# Nanobody variants against acyl carrier protein

The target is acyl carrier protein.

Target sequence: MNEAEILERIRAIFKENFAIEPERVTPDAHLFEDLDLDSIDAVDLAIKLQEMTGRRIKPEEFKSVRTVGDVIGAVESLLAAQG

Starting nanobody, numbered sequentially along the chain: EVQLVESGGGLVQPGGSLRLSCAASGFTLSYHPMSWVRQAPGKGLEWIGRIDREGSTSYNPSLKSLVTISRDNSKNTLYLQMNSLRAEDTATYYCARENVFAERPSLGNIDYWGQGTTVTVSS

Predicted structure:
Amino acid sequence: MNEAEILERIRAIFKENFAIEPERVTPDAHLFEDLDLDSIDAVDLAIKLQEMTGRRIKPEEFKSVRTVGDVIGAVESLLAAQG
Amino acid sequence: EVQLVESGGGLVQPGGSLRLSCAASGFTLSYHPMSWVRQAPGKGLEWIGRIDREGSTSYNPSLKSLVTISRDNSKNTLYLQMNSLRAEDTATYYCARENVFAERPSLGNIDYWGQGTTVTVSS
């Protein structure tokens, strides 16, 4: 799964679960500052990423993720562990 | 396909300097922490240093005065500058993509390794 496909999936998650339009979900966008997510939303996002990748994420491991680009990198690392 | 291709290795005299490059393809370099690691002939792997997603660097204390890590996000390329090279710096040098979830540098937390480039320091 390439980065364009990952971003497309992330945009779908943001629209369906957080009511955030895909055009706002750019790699430079900050999850909390630009997209207005809170710490509960971050946990929900981690759950959705676990479902997408089939890999477990501990909530404390997700603390370093601040932008959509960071989310893409997180997904790429989860997929690398699978393969 | 994720690829990391190191270049810039070769023969250099003691006291010399060398800049290694690591061209990344198939992923955006700045979304991942990146490391340089080396392996001298007949030795184990030695971590050199890392650059995090924000661009902050940290180094193996024994090598800190000799090396500098940088990157150029527009070229998707990681660099290792080495100065004052010694015979013991002869090694194969690898760039590596770290797992995003690793909180500290660890050789067990590498998603992908490059092919390596060989540096020989000899008179």

Every structure here is modelled, and every effect on binding comes from a computed interface score rather than an experiment.

## 1. N99G

What happens when N99, in the binder's CDR3, becomes glycine?

Result: The predicted effect is negative, so the starting design remains the reference, the best design so far. N99 only grazes target S77, and the glycine variant cannot be placed reliably on the target. Glycine may loosen the loop, though the contacts do not establish this.

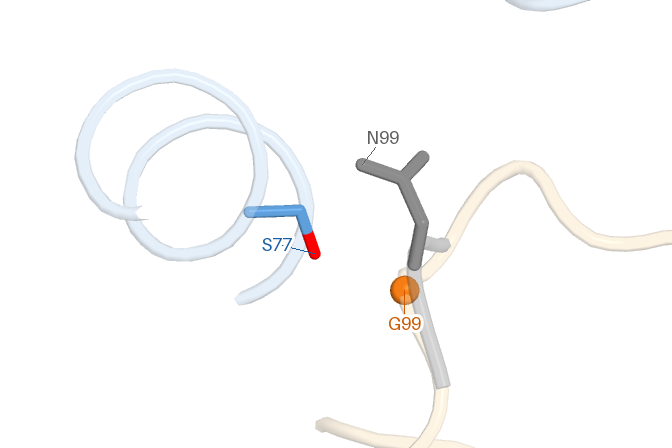
N99G beside target S77, with the old side chain in gray, the new residue in orange and the target in blue. Only one of the repeated predictions is pictured each time, with dashes for its possible hydrogen bonds; the text follows the consensus of the predictions, so the two can differ.

## 2. R97Q

How does glutamine compare with arginine at binder position 97, at the start of CDR3?

Result: R97Q is predicted to impair binding. R97 lightly brushes target E76, S77 and A80, while the variant's pose is uncertain. Glutamine is polar but neutral, so a lost attraction to the acidic E76 may contribute.

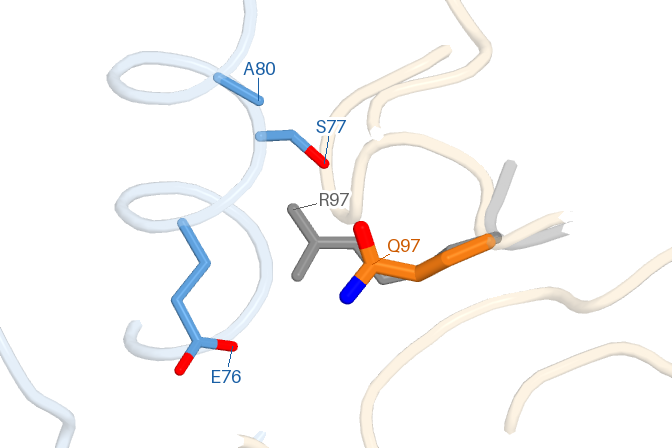
R97Q overlaid on the reference pose, with target E76, S77 and A80.

## 3. R97S

What if binder R97 becomes the much shorter serine?

Result: Predicted affinity falls, and R97 stays. Serine has neither arginine's charge nor its reach toward target E76, S77 and A80. Either could matter, but there is no dependable model of the new contacts.

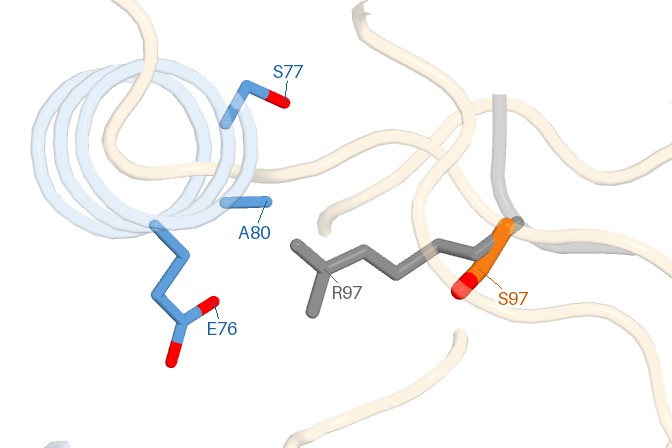
R97S overlaid on the reference pose, with target E76, S77 and A80.

## 4. V100F

What follows from replacing V100, in the binder's CDR3, with phenylalanine?

Result: The change is predicted to boost binding greatly, and this variant becomes the reference. V100 rests against target G73, A74 and S77. F100 keeps the packing on G73 and A74 and the backbone hydrogen bond to S77, while trading packing on S77 for V65 and D70. Its broad, nonpolar ring probably covers this patch more fully.

Elsewhere, binder H32 stops packing against target E76, and binder R53 loses its hydrogen bond to the side chain of target S64. Binder E54 also no longer lies close to the like-charged target D70, which may ease repulsion.

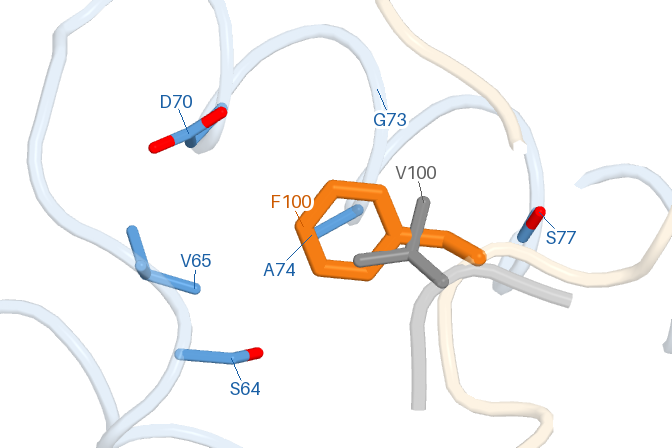
V100F with target S64, V65, D70, G73, A74 and S77.

## 5. F100H

How does histidine fare in place of binder F100?

Result: The predicted effect is strongly negative. F100 lies across target V65, D70, G73 and A74, whereas the variant has no reliable pose. Histidine's smaller, polar ring is probably a poor match for that surface.

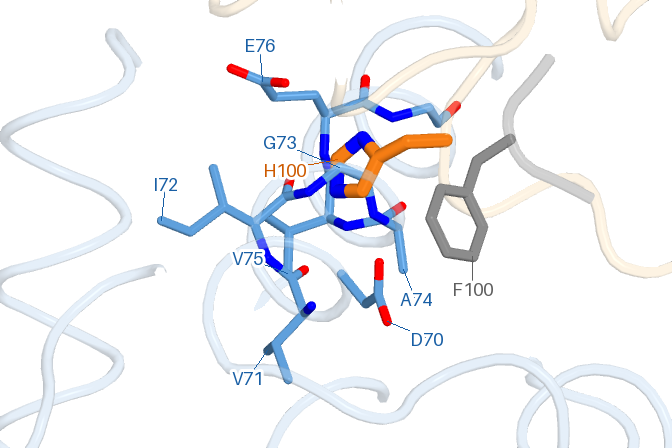
F100H overlaid on the reference pose, with target residues D70 through S77.

## 6. Y31P

What does proline do in place of Y31, in the binder's CDR1?

Result: Predicted affinity falls sharply. Y31 sits against target E3, G69 and I72, and with proline the binding arrangement is unresolved. The loss of the aromatic ring is a likely cause, and proline may also distort the loop.

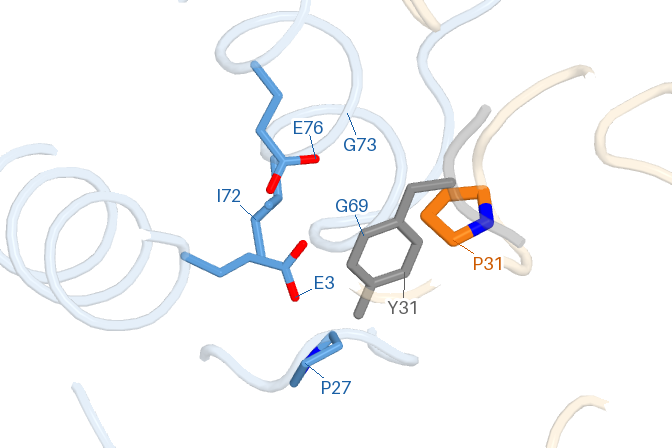
Y31P overlaid on the reference pose, with target residues including E3, G69 and I72.

## 7. R97Y

What is the effect of tyrosine at binder position 97?

Result: R97Y is far inferior by the score. No trustworthy pose shows what replaces arginine's light contacts with target E76, S77 and A80. Taken with glutamine and serine, this suggests that neither polarity nor bulk substitutes for arginine's charge or shape.

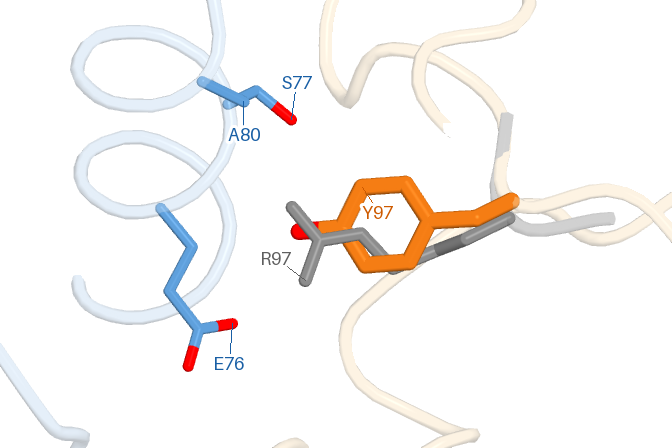
R97Y with target E76, S77 and A80.

## 8. F100L

What happens when binder F100 becomes leucine?

Result: F100L is predicted to diminish binding greatly. The variant's contacts are uncertain. Leucine is hydrophobic but branched, like the original valine, so covering target V65, D70, G73 and A74 may take a flat ring as well as nonpolar character.

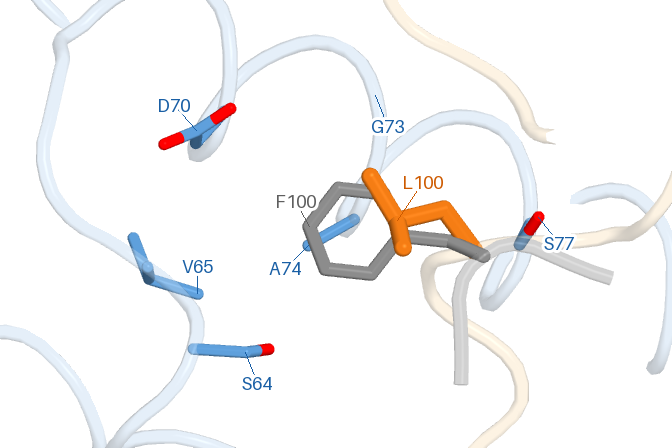
F100L overlaid on the reference pose, with target residues including V65, D70, G73 and A74.

## 9. H32Y

How does the binder respond when H32, in CDR1, becomes tyrosine?

Result: The change has a large negative predicted effect. H32 lies against target G73 and hydrogen-bonds to E76. The longer tyrosine may not fit the same space, although the variant is modelled too uncertainly to confirm it.

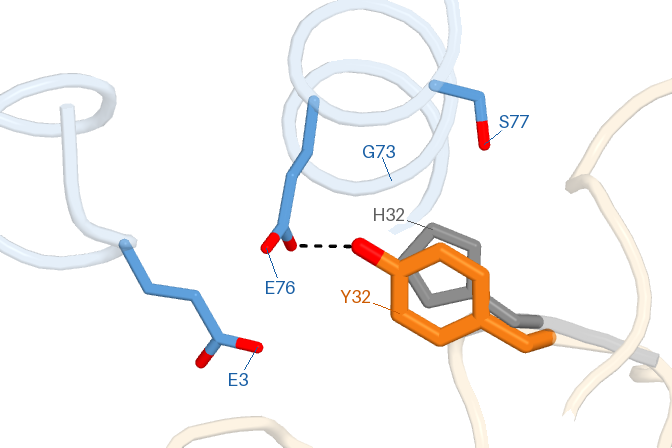
H32Y with target E3, G73, E76 and S77.

## 10. R53W

What if tryptophan replaces R53 in the binder's CDR2?

Result: R53W is predicted to impair binding severely. R53 forms a salt bridge with target D70 and a hydrogen bond to the backbone of S64. The variant settles into no clear pose. Neutral tryptophan cannot form the salt bridge, which plausibly contributes to the drop.

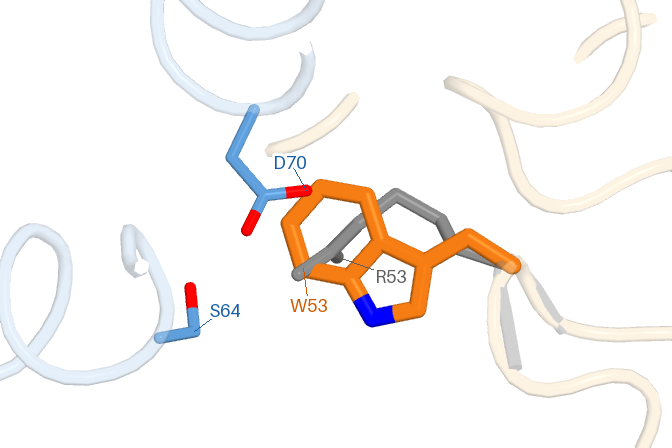
R53W overlaid on the reference pose, with target S64 and D70.

## 11. R97N

How does asparagine fare in place of binder R97?

Result: Predicted affinity falls steeply. The variant again lacks a dependable pose. Arginine's faint contacts with target E76, S77 and A80 hardly explain such sensitivity, so it may act through its charge or by supporting the shape of CDR3.

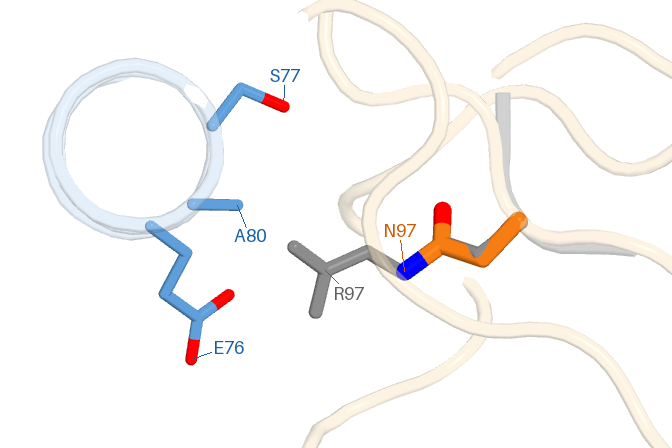
R97N overlaid on the reference pose, with target E76, S77 and A80.

## 12. F27M

What follows when F27, in the binder's CDR1, becomes methionine?

Result: The predicted effect is about neutral, and the reference keeps F27. Phenylalanine skims target E3 and E76, while methionine skims only E3. A flexible hydrophobic chain seems an adequate substitute at this edge of the interface.

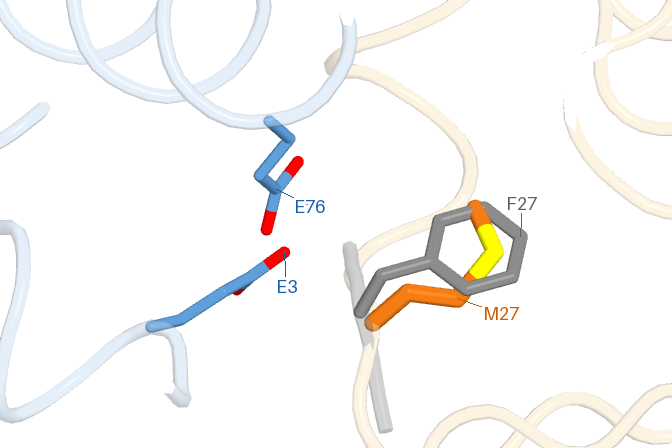
F27M with target E3 and E76.

## 13. F100T

What does threonine do at binder position 100?

Result: By the score, F100T is far inferior to the reference. Its placement on the target is unclear. Small and polar, threonine probably cannot reproduce the ring's coverage of target V65, D70, G73 and A74.

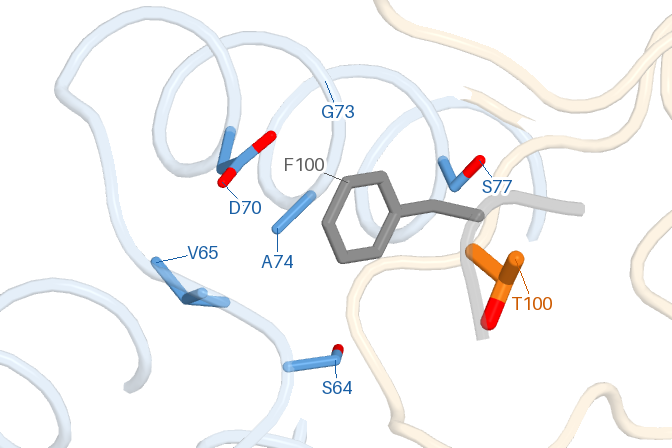
F100T overlaid on the reference pose, with target residues including V65, D70, G73 and A74.

## 14. F100Y

What if binder F100 gains a hydroxyl group, becoming tyrosine?

Result: The change is predicted to diminish binding greatly. Like phenylalanine, Y100 meets target V65, D70, G73 and A74 and makes the backbone hydrogen bond to S77. However, binder R53 loses its hydrogen bond to the backbone of target S64. The hydroxyl may be costly to bury or may disturb R53, but the contacts only partly explain so large a loss.

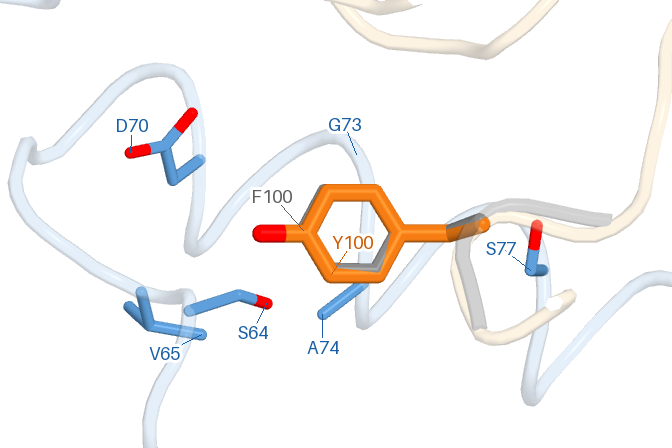
F100Y with target S64, V65, D70, G73, A74 and S77.

## 15. T28H

How does histidine compare with T28 in the binder's CDR1?

Result: The predicted effect of T28H is negative. Both residues hydrogen-bond to target E3 through backbone and side chain, so the contacts leave the difference unexplained. The compact threonine may simply make those bonds with less strain.

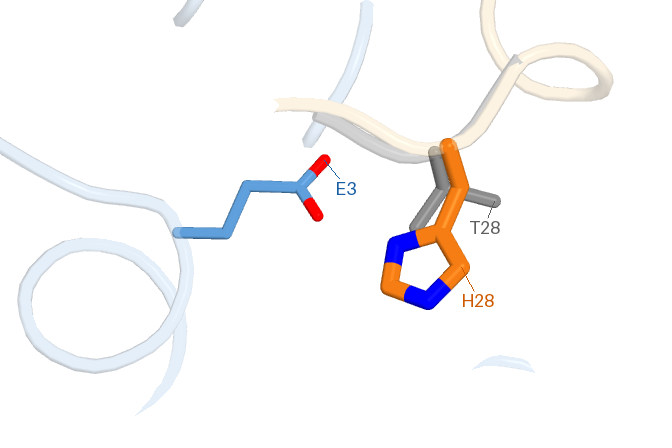
T28H with target E3.

## 16. Y31K

What happens when binder Y31 becomes lysine?

Result: Y31K is predicted to impair binding severely. Tyrosine leans on target E3, G69 and I72, while the lysine variant cannot be positioned with confidence. Lysine could in principle attract E3, but like proline it lacks the aromatic face that appears to suit G69 and I72.

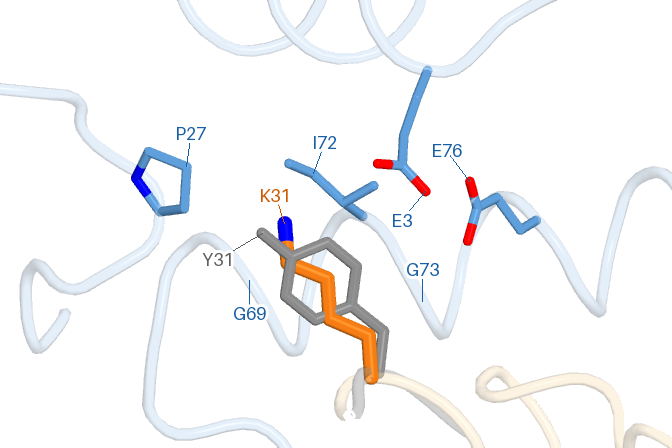
Y31K overlaid on the reference pose, with target residues including E3, G69 and I72.

## 17. D111E

What is the effect of lengthening D111, in the binder's CDR3, to glutamate?

Result: Predicted affinity rises, and D111E joins V100F in the reference. D111 hydrogen-bonds to target S77 and rests against S77 and A80. E111 keeps both interactions with S77 but loses the packing on A80. The contacts alone do not explain the gain; the extra methylene may allow a better hydrogen-bond geometry with the same charge.

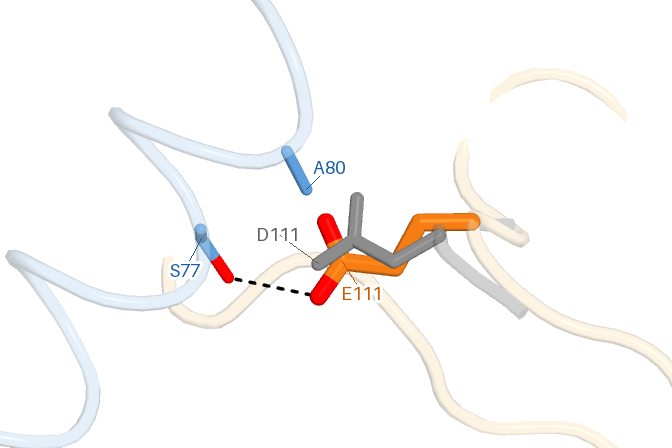
D111E with target S77 and A80.

## 18. F27I

How does isoleucine fare in place of binder F27?

Result: The variant is inferior by the score, so F27 stays. Like methionine, isoleucine keeps a glancing contact with target E3 and loses the one with E76. Binder F101 gains packing against target S77, yet this does not offset the loss. Isoleucine's branching near the backbone may suit CDR1 less well than phenylalanine or methionine does.

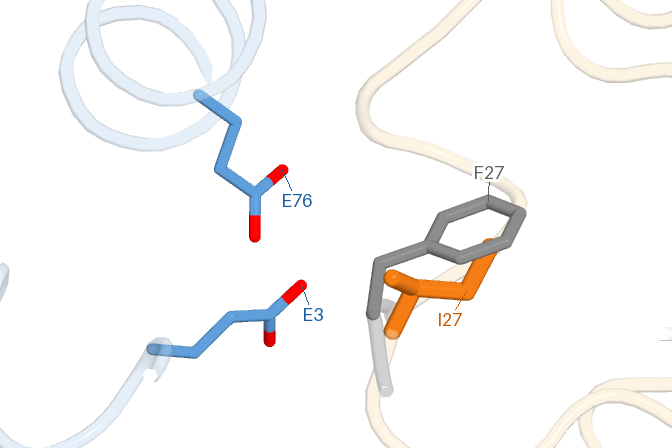
F27I with target E3 and E76.

## 19. S106G

What if S106, in the binder's CDR3, becomes glycine?

Result: Predicted binding is essentially unchanged, and the reference keeps S106. Neither residue makes lasting contact with the target, which probably explains why the side chain matters little.

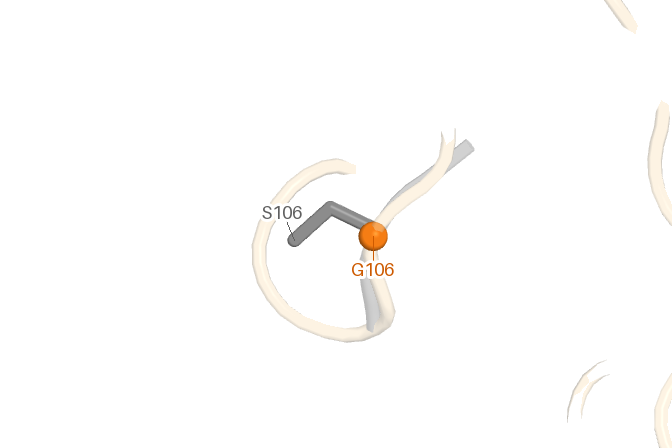
S106G, with no target residue close enough to be drawn.

## The best design

The best design overall carries V100F and D111E, and it is far superior to the starting nanobody by the score.

Final sequence: EVQLVESGGGLVQPGGSLRLSCAASGFTLSYHPMSWVRQAPGKGLEWIGRIDREGSTSYNPSLKSLVTISRDNSKNTLYLQMNSLRAEDTATYYCARENFFAERPSLGNIEYWGQGTTVTVSS

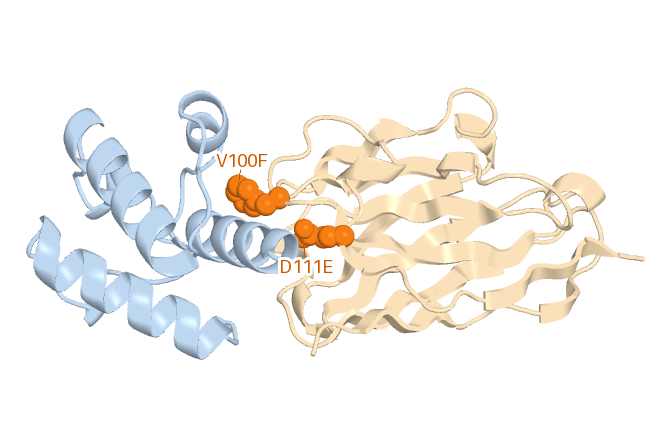
The final complex, with the target in pale blue, the binder in pale orange and the changed side chains, F100 and E111, as orange spheres.

## What this target wants from a binder

The final interface is modelled with confidence and centres on the target helix that includes G69 through L78. The predictions favor aromatic packing against this helix, where small residues such as G69, G73 and A74 probably let rings lie close. Binder position 100 prefers phenylalanine, flat and wholly nonpolar, by a wide margin over valine, leucine, threonine, histidine and even tyrosine. Binder Y31 covers target E3, G69 and I72, and neither proline nor lysine replaces it. Binder F101 meets target E61, A74 and L78, though no variant tests it.

Around this core, the predictions favor polar side chains of the appropriate length and charge. In CDR1, the compact T28 hydrogen-bonds to target E3, and H32 to target E76 and S77. In CDR2, R53 pairs with target D70 and bonds to the S64 backbone, despite lying near the like-charged target R66. The untested binder E54 forms a salt bridge with that arginine. At binder position 111, glutamate is preferred to aspartate as a partner for target S77.

The predictions argue against histidine at binder position 28, tyrosine at 32 and tryptophan at 53. They also warn against treating light contact as freedom to change: binder R97 and N99 are best kept, and position 27 tolerates methionine but not isoleucine.